The target was a DUF1540 domain-containing protein from Bacillota.

Target sequence: MTKLNCCVESCAFNKSECCCLNNIEVGGHKAEAPTNTCCQSFEEKSEAFTNDAMEPEMHLEVACEAKNCVYNSQGMCDAEHIDIAGISASAIGETLCATFHCE

Starting nanobody, numbered sequentially along the chain: QVQLVESGGRLVQTGGSLRLSCAASGDTFSRLTFGWFRQAPGKEREFVAAIYRIGSITYYADSVAGRFTISRDNAKNTVALQMNSLKPEDTAIYYCAARLISRSRKATEYWGQGTQVTVSS

This is the structural model for those sequences.
């Protein structure tokens, strides 16, 4: 379980800088920098589909395609805390994992 | 392009049940978030239910919560709306809608032509 902070307020699942999903997937299997990663679970808010009754999760499971990240353990993130960025994102590729680090 | 075709609308009695189906064409089904909307005569189109592409997460309008169930079948490329305990106020044309989620572009919306549901008292 990883504590997640997400500043992507344009995401349908963002509430109070937390994520309302029980798990997310981070893309970027050949990433060399955070900007080469993305949150594949991102979905842009829609007026019609927004549900304010969702409750945010402080900790969730993070699957991650970036096998070269120091926090990646067999496709899962084992970092204590991660940050997802991309404040004005309107597409998956405009998001990123700011905690990504490769060696 | 995505095309959506609704089916299953018909006349039912109050308290009855009905299952609507929405078939989606194309090879992008897994990237679609679906919704059902309805429009009664003389009223604005209103949201009924949605199912996100992620984790089978669903949402319902308060007026249908507990009575309607949205589901998706990835093998058949279909979305269903199971409607139970139907009331006369559920009478409307029901529309299937989809949003195509992309890595590089804003989501694109697609709409079906609608199927008529009539609930008699």
């Amino acid at each position: 379980m990883t504590k997640l902070n997400c500043c992507v307020e344009s995401c349908a699942f963002n509430k109070s800088e937390c994520c309302c999903l029980n798990n997310i997937e981070v893309g970027g299997h050949k990433a060399e920098a955070p900007t080469n990663t993305c949150c594949q679970s991102f979905e842009e808010k829609s007026e019609a589909f927004t549900n304010d009754a969702m409750e945010p999760e402080m900790h969730l499971e993070v699957a991650c395609e970036a096998k070269n990240c120091v926090y990646n353990s067999q496709g899962m993130c084992d970092a204590e805390h991660i940050d997802i960025a991309g404040i004005s994102a309107s597409a998956i590729g405009e998001t990123l994992c700011a905690t990504f680090h490769c060696e | 392009q995505v095309q959506l075709v609704e089916s299953g609308g018909r006349l039912v009695q109050t308290g009855g049940s009905l299952r609507l189906s929405c078939a989606a064409s194309g090879d992008t089904f897994s990237r679609l978030t679906f919704g059902w909307f309805r429009q009664a005569p003389g009223k604005e189109r209103e949201f009924v239910a949605a199912i996100y592409r992620i984790g089978s997460i669903t949402y319902y309008a308060d007026s249908v919560a507990g009575r309607f169930t949205i589901s998706r079948d990835n093998a058949k490329n279909t979305v269903a709306l199971q409607m139970n305990s139907l009331k006369p106020e559920d009478t409307a044309i029901y529309y299937c809608a989809a949003r195509l989620i992309s890595r590089s572009r804003k989501a694109t919306e697609y709409w079906g032509q609608g199927t008529q549901v009539t609930v008699s008292s």

All structures, and all judgments of whether a mutation helped or hurt binding, were computed rather than measured.

The first candidate carried Tyr52→Arg in the binder's CDR2, and its predicted binding was far worse than that of the starting design. Tyr52 had rested against the target's Phe13 and Glu43. Arginine might seem a natural partner for a glutamate, but the mutant could not be placed reliably on the target. Losing the aromatic ring beside Phe13 may have been the problem. The starting design remained the current lead.

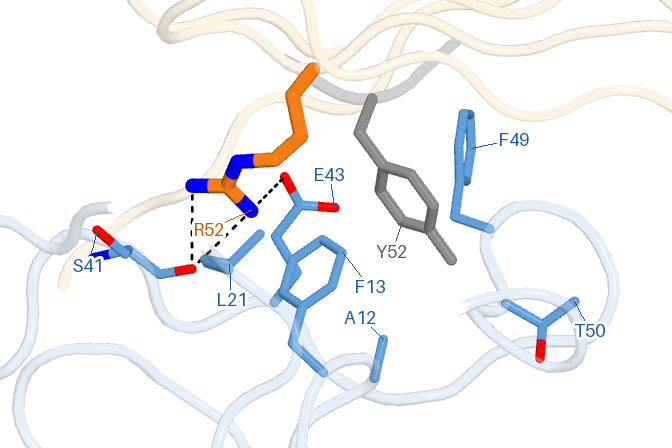
Tyr52→Arg near target Phe13, Glu43 and Phe49, with the old side chain gray, the new one orange and the target's residues blue. Here and below, any dashes link polar atoms that lie close in one sampled model; the text counts only contacts that most of the models share.

When Arg99→Glu was applied in CDR3, the hold on the target was predicted to weaken sharply. Arg99 had lain against target Ser46 and Phe49, and no convincing complex emerged without it. Target Glu43 and Glu44 were nearby, so reversing the charge plausibly introduced repulsion. The mutation was dropped.

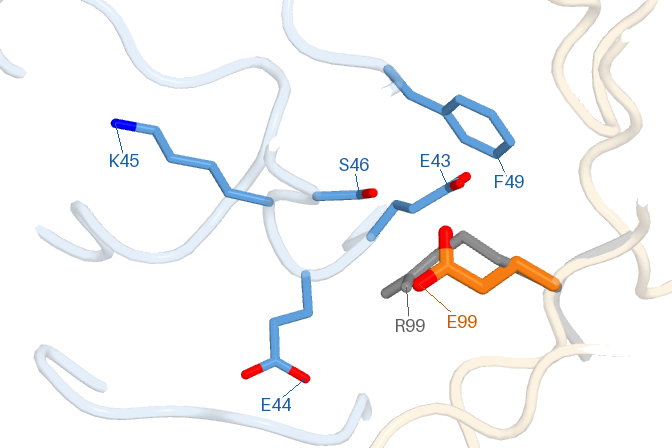
Arg99→Glu laid onto the earlier design's pose, with target Glu43, Glu44, Ser46 and Phe49.

The next candidate, Tyr52→Val/Tyr59→Phe/Glu109→Asn, was modelled to bind far more weakly than the current lead and was discarded. Besides shrinking residue 52, it removed the hydroxyl from CDR2's Tyr59, which had touched target Asn51 and Met54, and the charge from CDR3's Glu109, which had grazed target Ser46. Its position on the target was uncertain. The loss of Tyr52 was again a suspect, but the three effects could not be separated.

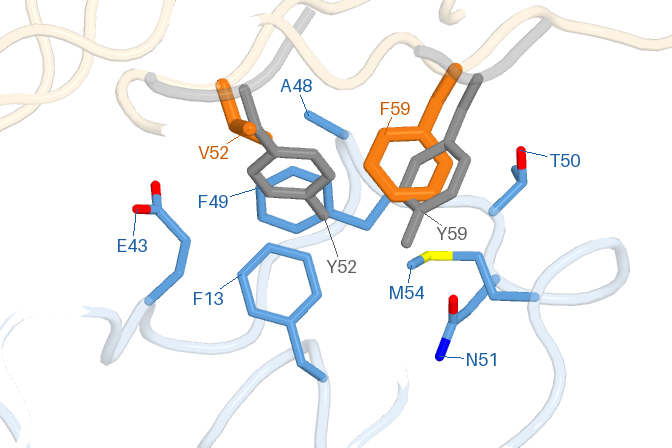
Tyr52→Val/Tyr59→Phe with target Phe13, Glu43, Asn51 and Met54.

With Lys106→Asn in CDR3, the binder was expected to underperform the current lead, so lysine stayed. Lys106 had formed a salt bridge with target Glu44 and leaned on target Ser90. The shorter, neutral asparagine could not supply that charge pairing, a possible cause, although there was no dependable structure to check.

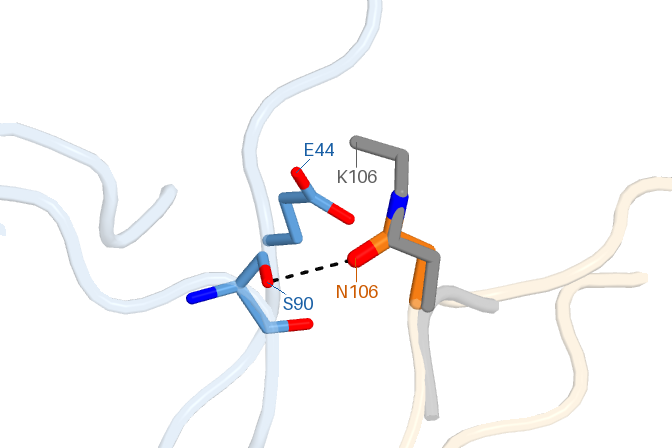
Lys106→Asn beside target Glu44 and Ser90.

Predicted binding after Ile101→Thr, also in CDR3, was better than that of the current lead. Isoleucine had pressed against target Glu43 and Ile92. Threonine kept the Ile92 contact and hydrogen-bonded to Glu43, suggesting that its methyl and hydroxyl suited this partly greasy, partly charged spot. Elsewhere, binder Arg53 and Arg99 gained salt bridges to target Glu43 and Glu44, respectively, and the backbone of binder Ala107 bonded to Glu44, while binder Thr33 lost its packing against Glu43. This candidate became the current lead.

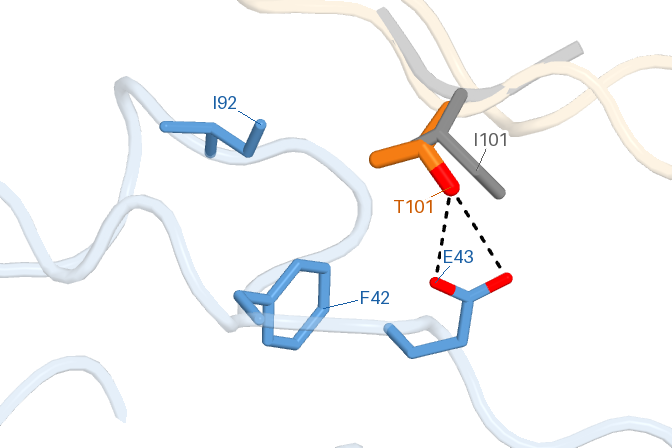
Ile101→Thr among target Phe42, Glu43 and Ile92.

When Arg103→Tyr was added in the same loop, the interaction was predicted to strengthen. Arg103 had made a main-chain hydrogen bond with target Gly93. Tyrosine preserved it and also settled against target Cys38, Ile92 and Gly93, probably because its broad ring covered that surface better. Binder Ile54 picked up contact with target Leu21, while binder Tyr59 lost a hydrogen bond to the backbone of target Phe49. Tyr103 was carried forward.

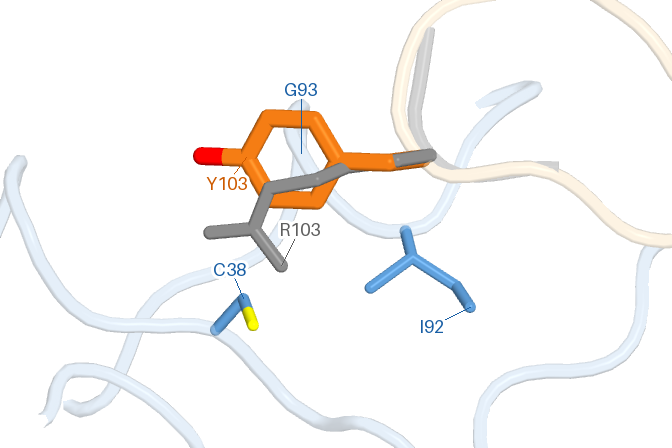
Arg103→Tyr with target Cys38, Ile92 and Gly93.

Thr101→Trp came next, and was computed to bind far more weakly than the current lead. Threonine had bonded to target Glu43 while touching target Ile92, whereas tryptophan yielded no trustworthy arrangement of the two proteins. Since both isoleucine and threonine had fitted, the much larger indole was probably too bulky. Thr101 was retained.

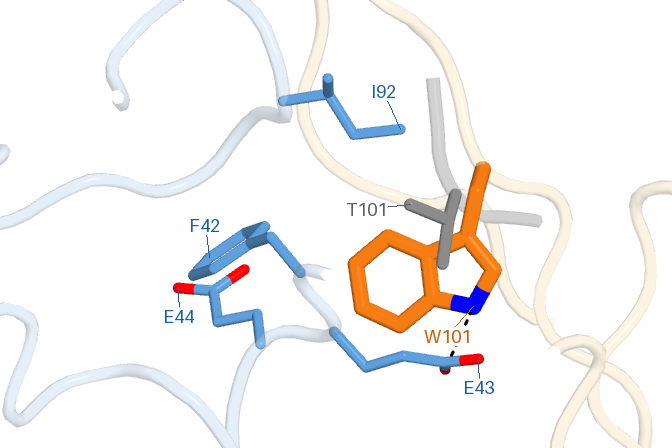
Thr101→Trp with target Phe42, Glu43, Glu44 and Ile92.

With Arg99→Lys in place, the binder was predicted to outbind the current lead, and replaced it. Arginine had paired with target Glu44 and touched Ser46 and Phe49. Lysine kept the Phe49 contact, moved the salt bridge to target Glu43 and hydrogen-bonded to the backbone of Glu44. The gain came even though binder Thr101 lost its bond to Glu43 and binder Lys106 let go of target Glu44 and Ser90. Taken with the glutamate result, this suggested that position 99 favored a positive charge, and that lysine placed it better.

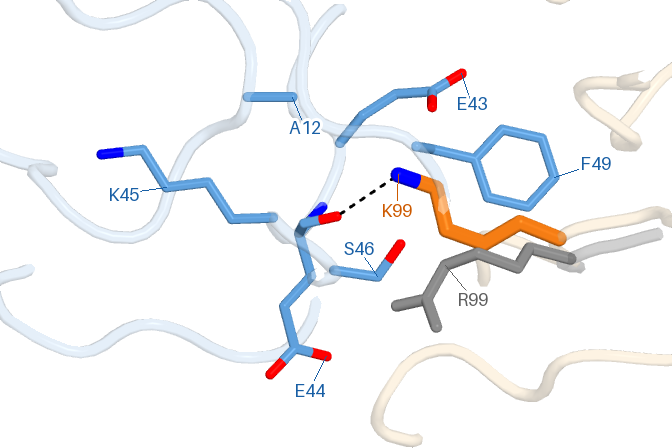
Arg99→Lys with target Glu43, Glu44, Ser46 and Phe49.

Modelled binding after Tyr59→Leu/Tyr103→Ser was far worse than that of the current lead, and neither mutation was kept. Leu59 still touched target Asn51, as tyrosine had. Ser103 retained the main-chain bond to target Gly93, but lost one to target Ile92 along with the ring's packing on both residues. Binder Thr101 regained its bond to target Glu43. The visible losses centered on position 103, though a cost from Leu59 could not be excluded.

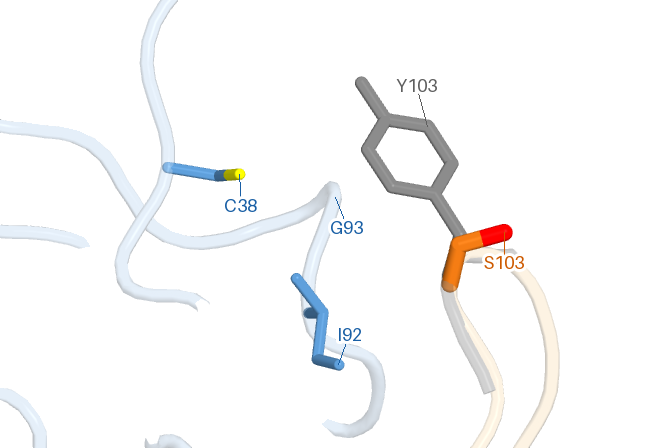
Tyr103→Ser beside target Cys38, Ile92 and Gly93.

When Thr33→Ser was made in CDR1, binding was expected to weaken. Serine preserved the hydrogen bond to target Glu43 but lost threonine's contact with target Phe49. The binder's framework residue Phe37 also parted from Phe49, although binder Lys106 returned to target Ser90. Threonine's methyl group apparently helped enclose the Phe49 ring, and Thr33 stayed.

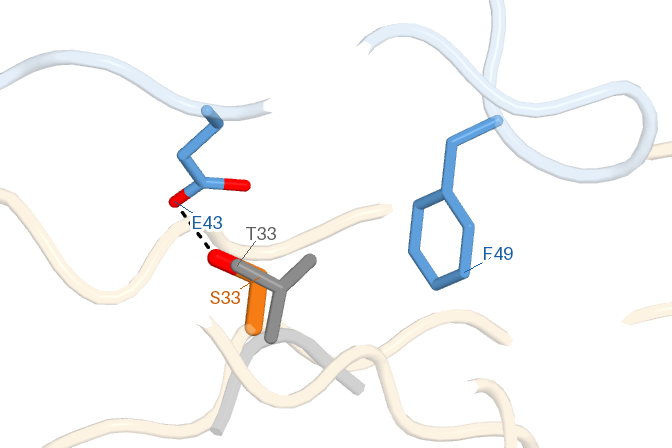
Thr33→Ser with target Glu43 and Phe49.

The candidate Tyr52→Arg/Ala98→Gly/Lys99→Arg was predicted to bind far more weakly than the current lead and was set aside. Arg52 kept tyrosine's contact with target Phe13, adding a salt bridge to Glu43 and a hydrogen bond to the Phe49 backbone. In CDR3, Gly98 lost alanine's faint touch on Phe49, and Arg99 traded lysine's contacts for a salt bridge to target Glu44 and both a hydrogen bond and packing with Ser46. Binder Lys106 regained Glu44, while binder Ala107 lost its bond to it. These exchanges did not explain so large a drop, though arginine had already fared worse at both 52 and 99 in single comparisons.

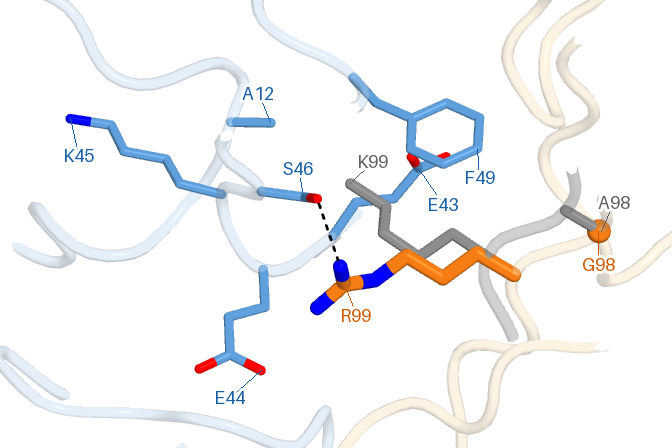
Ala98→Gly/Lys99→Arg with target Glu43, Glu44, Ser46 and Phe49.

With the reversion Tyr103→Arg, the binder was computed to fall short of the current lead. The main-chain bond to target Gly93 survived, but the one to target Ile92 disappeared, as did the packing on both. Binder Lys106 recovered its contacts with target Glu44 and Ser90 without making up the difference. This again pointed to the value of the ring, and Tyr103 remained.

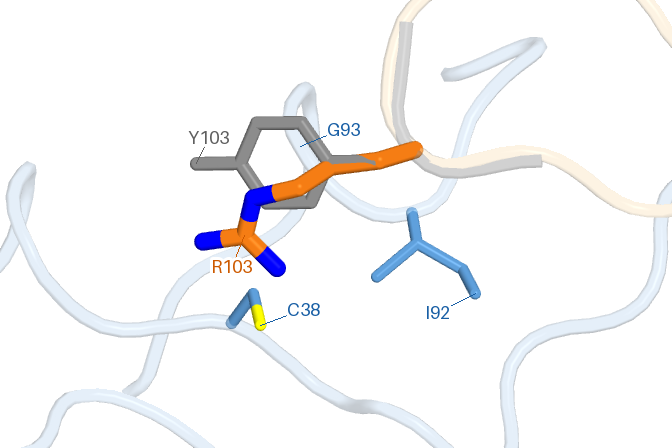
Tyr103→Arg near target Cys38, Ile92 and Gly93.

Predicted binding after Arg31→Asn/Phe34→Met/Ile54→Val was better than that of the current lead, and all three were adopted. In CDR1, residue 31 had no lasting target contact in either form, and residue 34 only brushed target Phe49. In CDR2, valine met target Leu21 and Ser41 just as isoleucine had. Binder Ala50 gained contact with Phe49, while binder Tyr103 lost its main-chain bond to target Ile92. The loops may have settled differently, but the contacts offered no clear explanation and singled out no mutation.

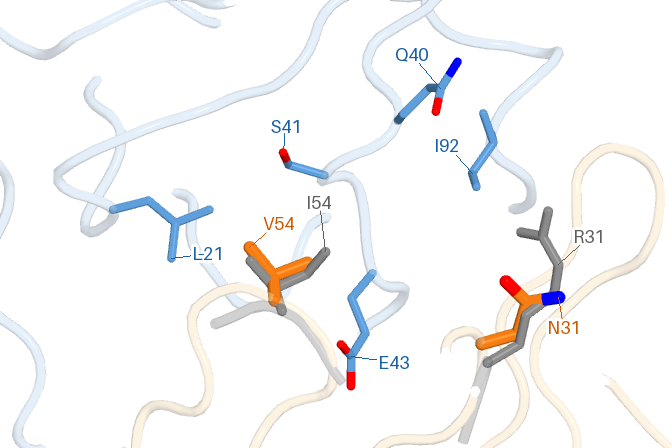
Arg31→Asn/Ile54→Val with target Leu21, Gln40 and Ser41.

When Gly55→Met/Ser104→Asn was applied, the modelled interaction strengthened, making this the current lead. Gly55 in CDR2 had made no consistent contact, whereas methionine reached target Asn23. Residue 104 in CDR3 only skimmed target Ala91 before and after. Extra surface covered by the long methionine side chain was a plausible cause, but neither mutation was tested alone.

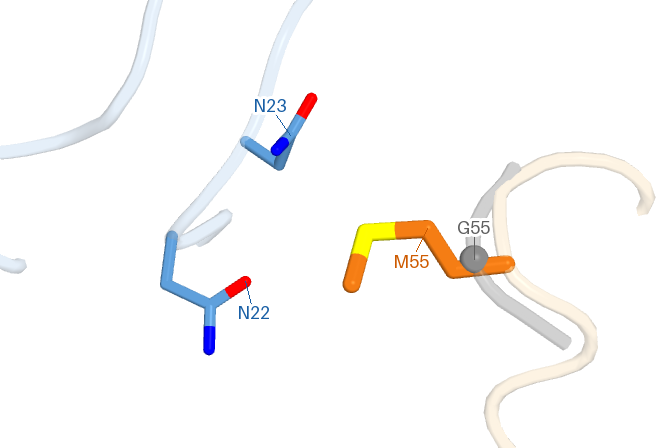
Gly55→Met beside target Asn22 and Asn23.

Ala50→Asn in CDR2 gave a candidate predicted to bind more weakly than the current lead, so alanine was kept. Asparagine still lay against target Phe49, and both it and binder Tyr52 gained hydrogen bonds to the backbone of target Thr50. Binder Tyr59, however, lost its bond to the Phe49 backbone, which was present in the current lead. Stripping water from an amide beside an aromatic ring may have cost more than the new bonds returned.

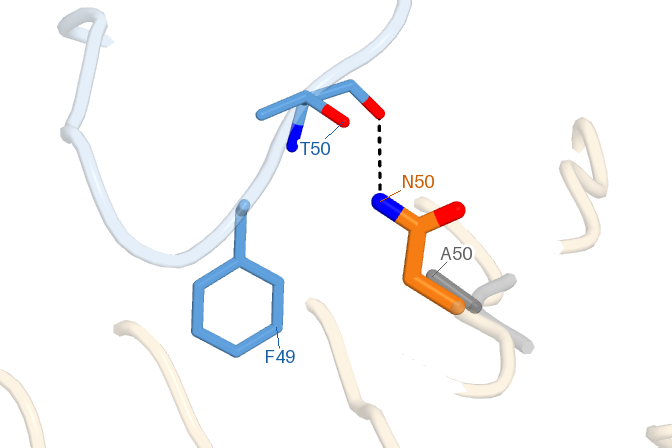
Ala50→Asn with target Phe49 and Thr50.

With Ile57→Leu/Arg105→Gly in place, the binder was expected to trail the current lead by a wide margin, and the pair was rejected. Before and after, residue 57 in CDR2 only grazed target Leu21, and residue 105 in CDR3 hardly reached target Ser90 and Ala91. Binder Lys106 even regained its salt bridge to target Glu44, so the contacts did not account for the result. Glycine may have loosened the loop, or the lost positive charge may have mattered near this acidic surface.

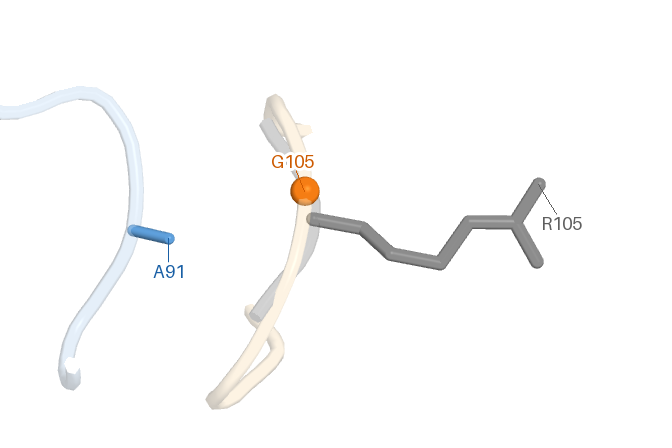
Arg105→Gly near target Ala91.

The best design overall was therefore the one produced by Gly55→Met/Ser104→Asn. It carried Arg31→Asn/Phe34→Met/Ile54→Val/Gly55→Met/Arg99→Lys/Ile101→Thr/Arg103→Tyr/Ser104→Asn, had a confidently modelled interface, and was predicted to bind far better than the starting nanobody.

Final sequence: QVQLVESGGRLVQTGGSLRLSCAASGDTFSNLTMGWFRQAPGKEREFVAAIYRVMSITYYADSVAGRFTISRDNAKNTVALQMNSLKPEDTAIYYCAAKLTSYNRKATEYWGQGTQVTVSS

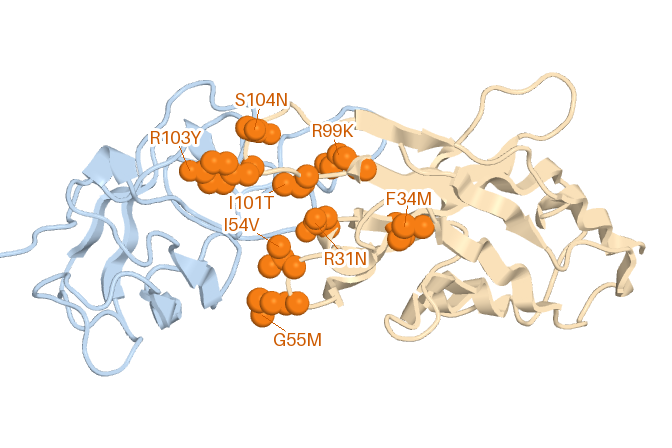
The whole final complex, with the target pale blue, the binder pale orange and side chains that differ from the start as orange spheres.

The predictions favored a binder that gave target Glu43 and Glu44 polar partners and surrounded target Phe49 with nonpolar surface. On the binder, Lys99 and Arg53 formed salt bridges to Glu43, Thr33 hydrogen-bonded to it, and Lys99 and the Ala107 backbone bonded to Glu44. Arg53, which was never varied, also held the backbone of target Gln40 and Phe42. Binder Thr33, Phe37, Ala50, Ala97 and Lys99 enclosed Phe49, while Tyr59 bonded to its backbone. Single mutations favored lysine at 99, threonine over serine at 33, alanine over asparagine at 50, and tyrosine over arginine at 52, beside target Phe13.

At target Ile92 and Gly93, the predictions favored a compact threonine at binder position 101, main-chain hydrogen bonds from 102 and 103, and a tyrosine ring at 103. Hydrophobic residues at binder positions 54 and 55 covered target Leu21 and Asn23, though valine and methionine were tested only alongside other mutations. The changes to avoid were negative charge at 99, great bulk at 101, loss of the rings at 52 and 103 and, at least in the starting design, asparagine in place of Lys106. An extra hydrogen bond or salt bridge was not enough by itself, since several candidates gained one and were still predicted to bind less well.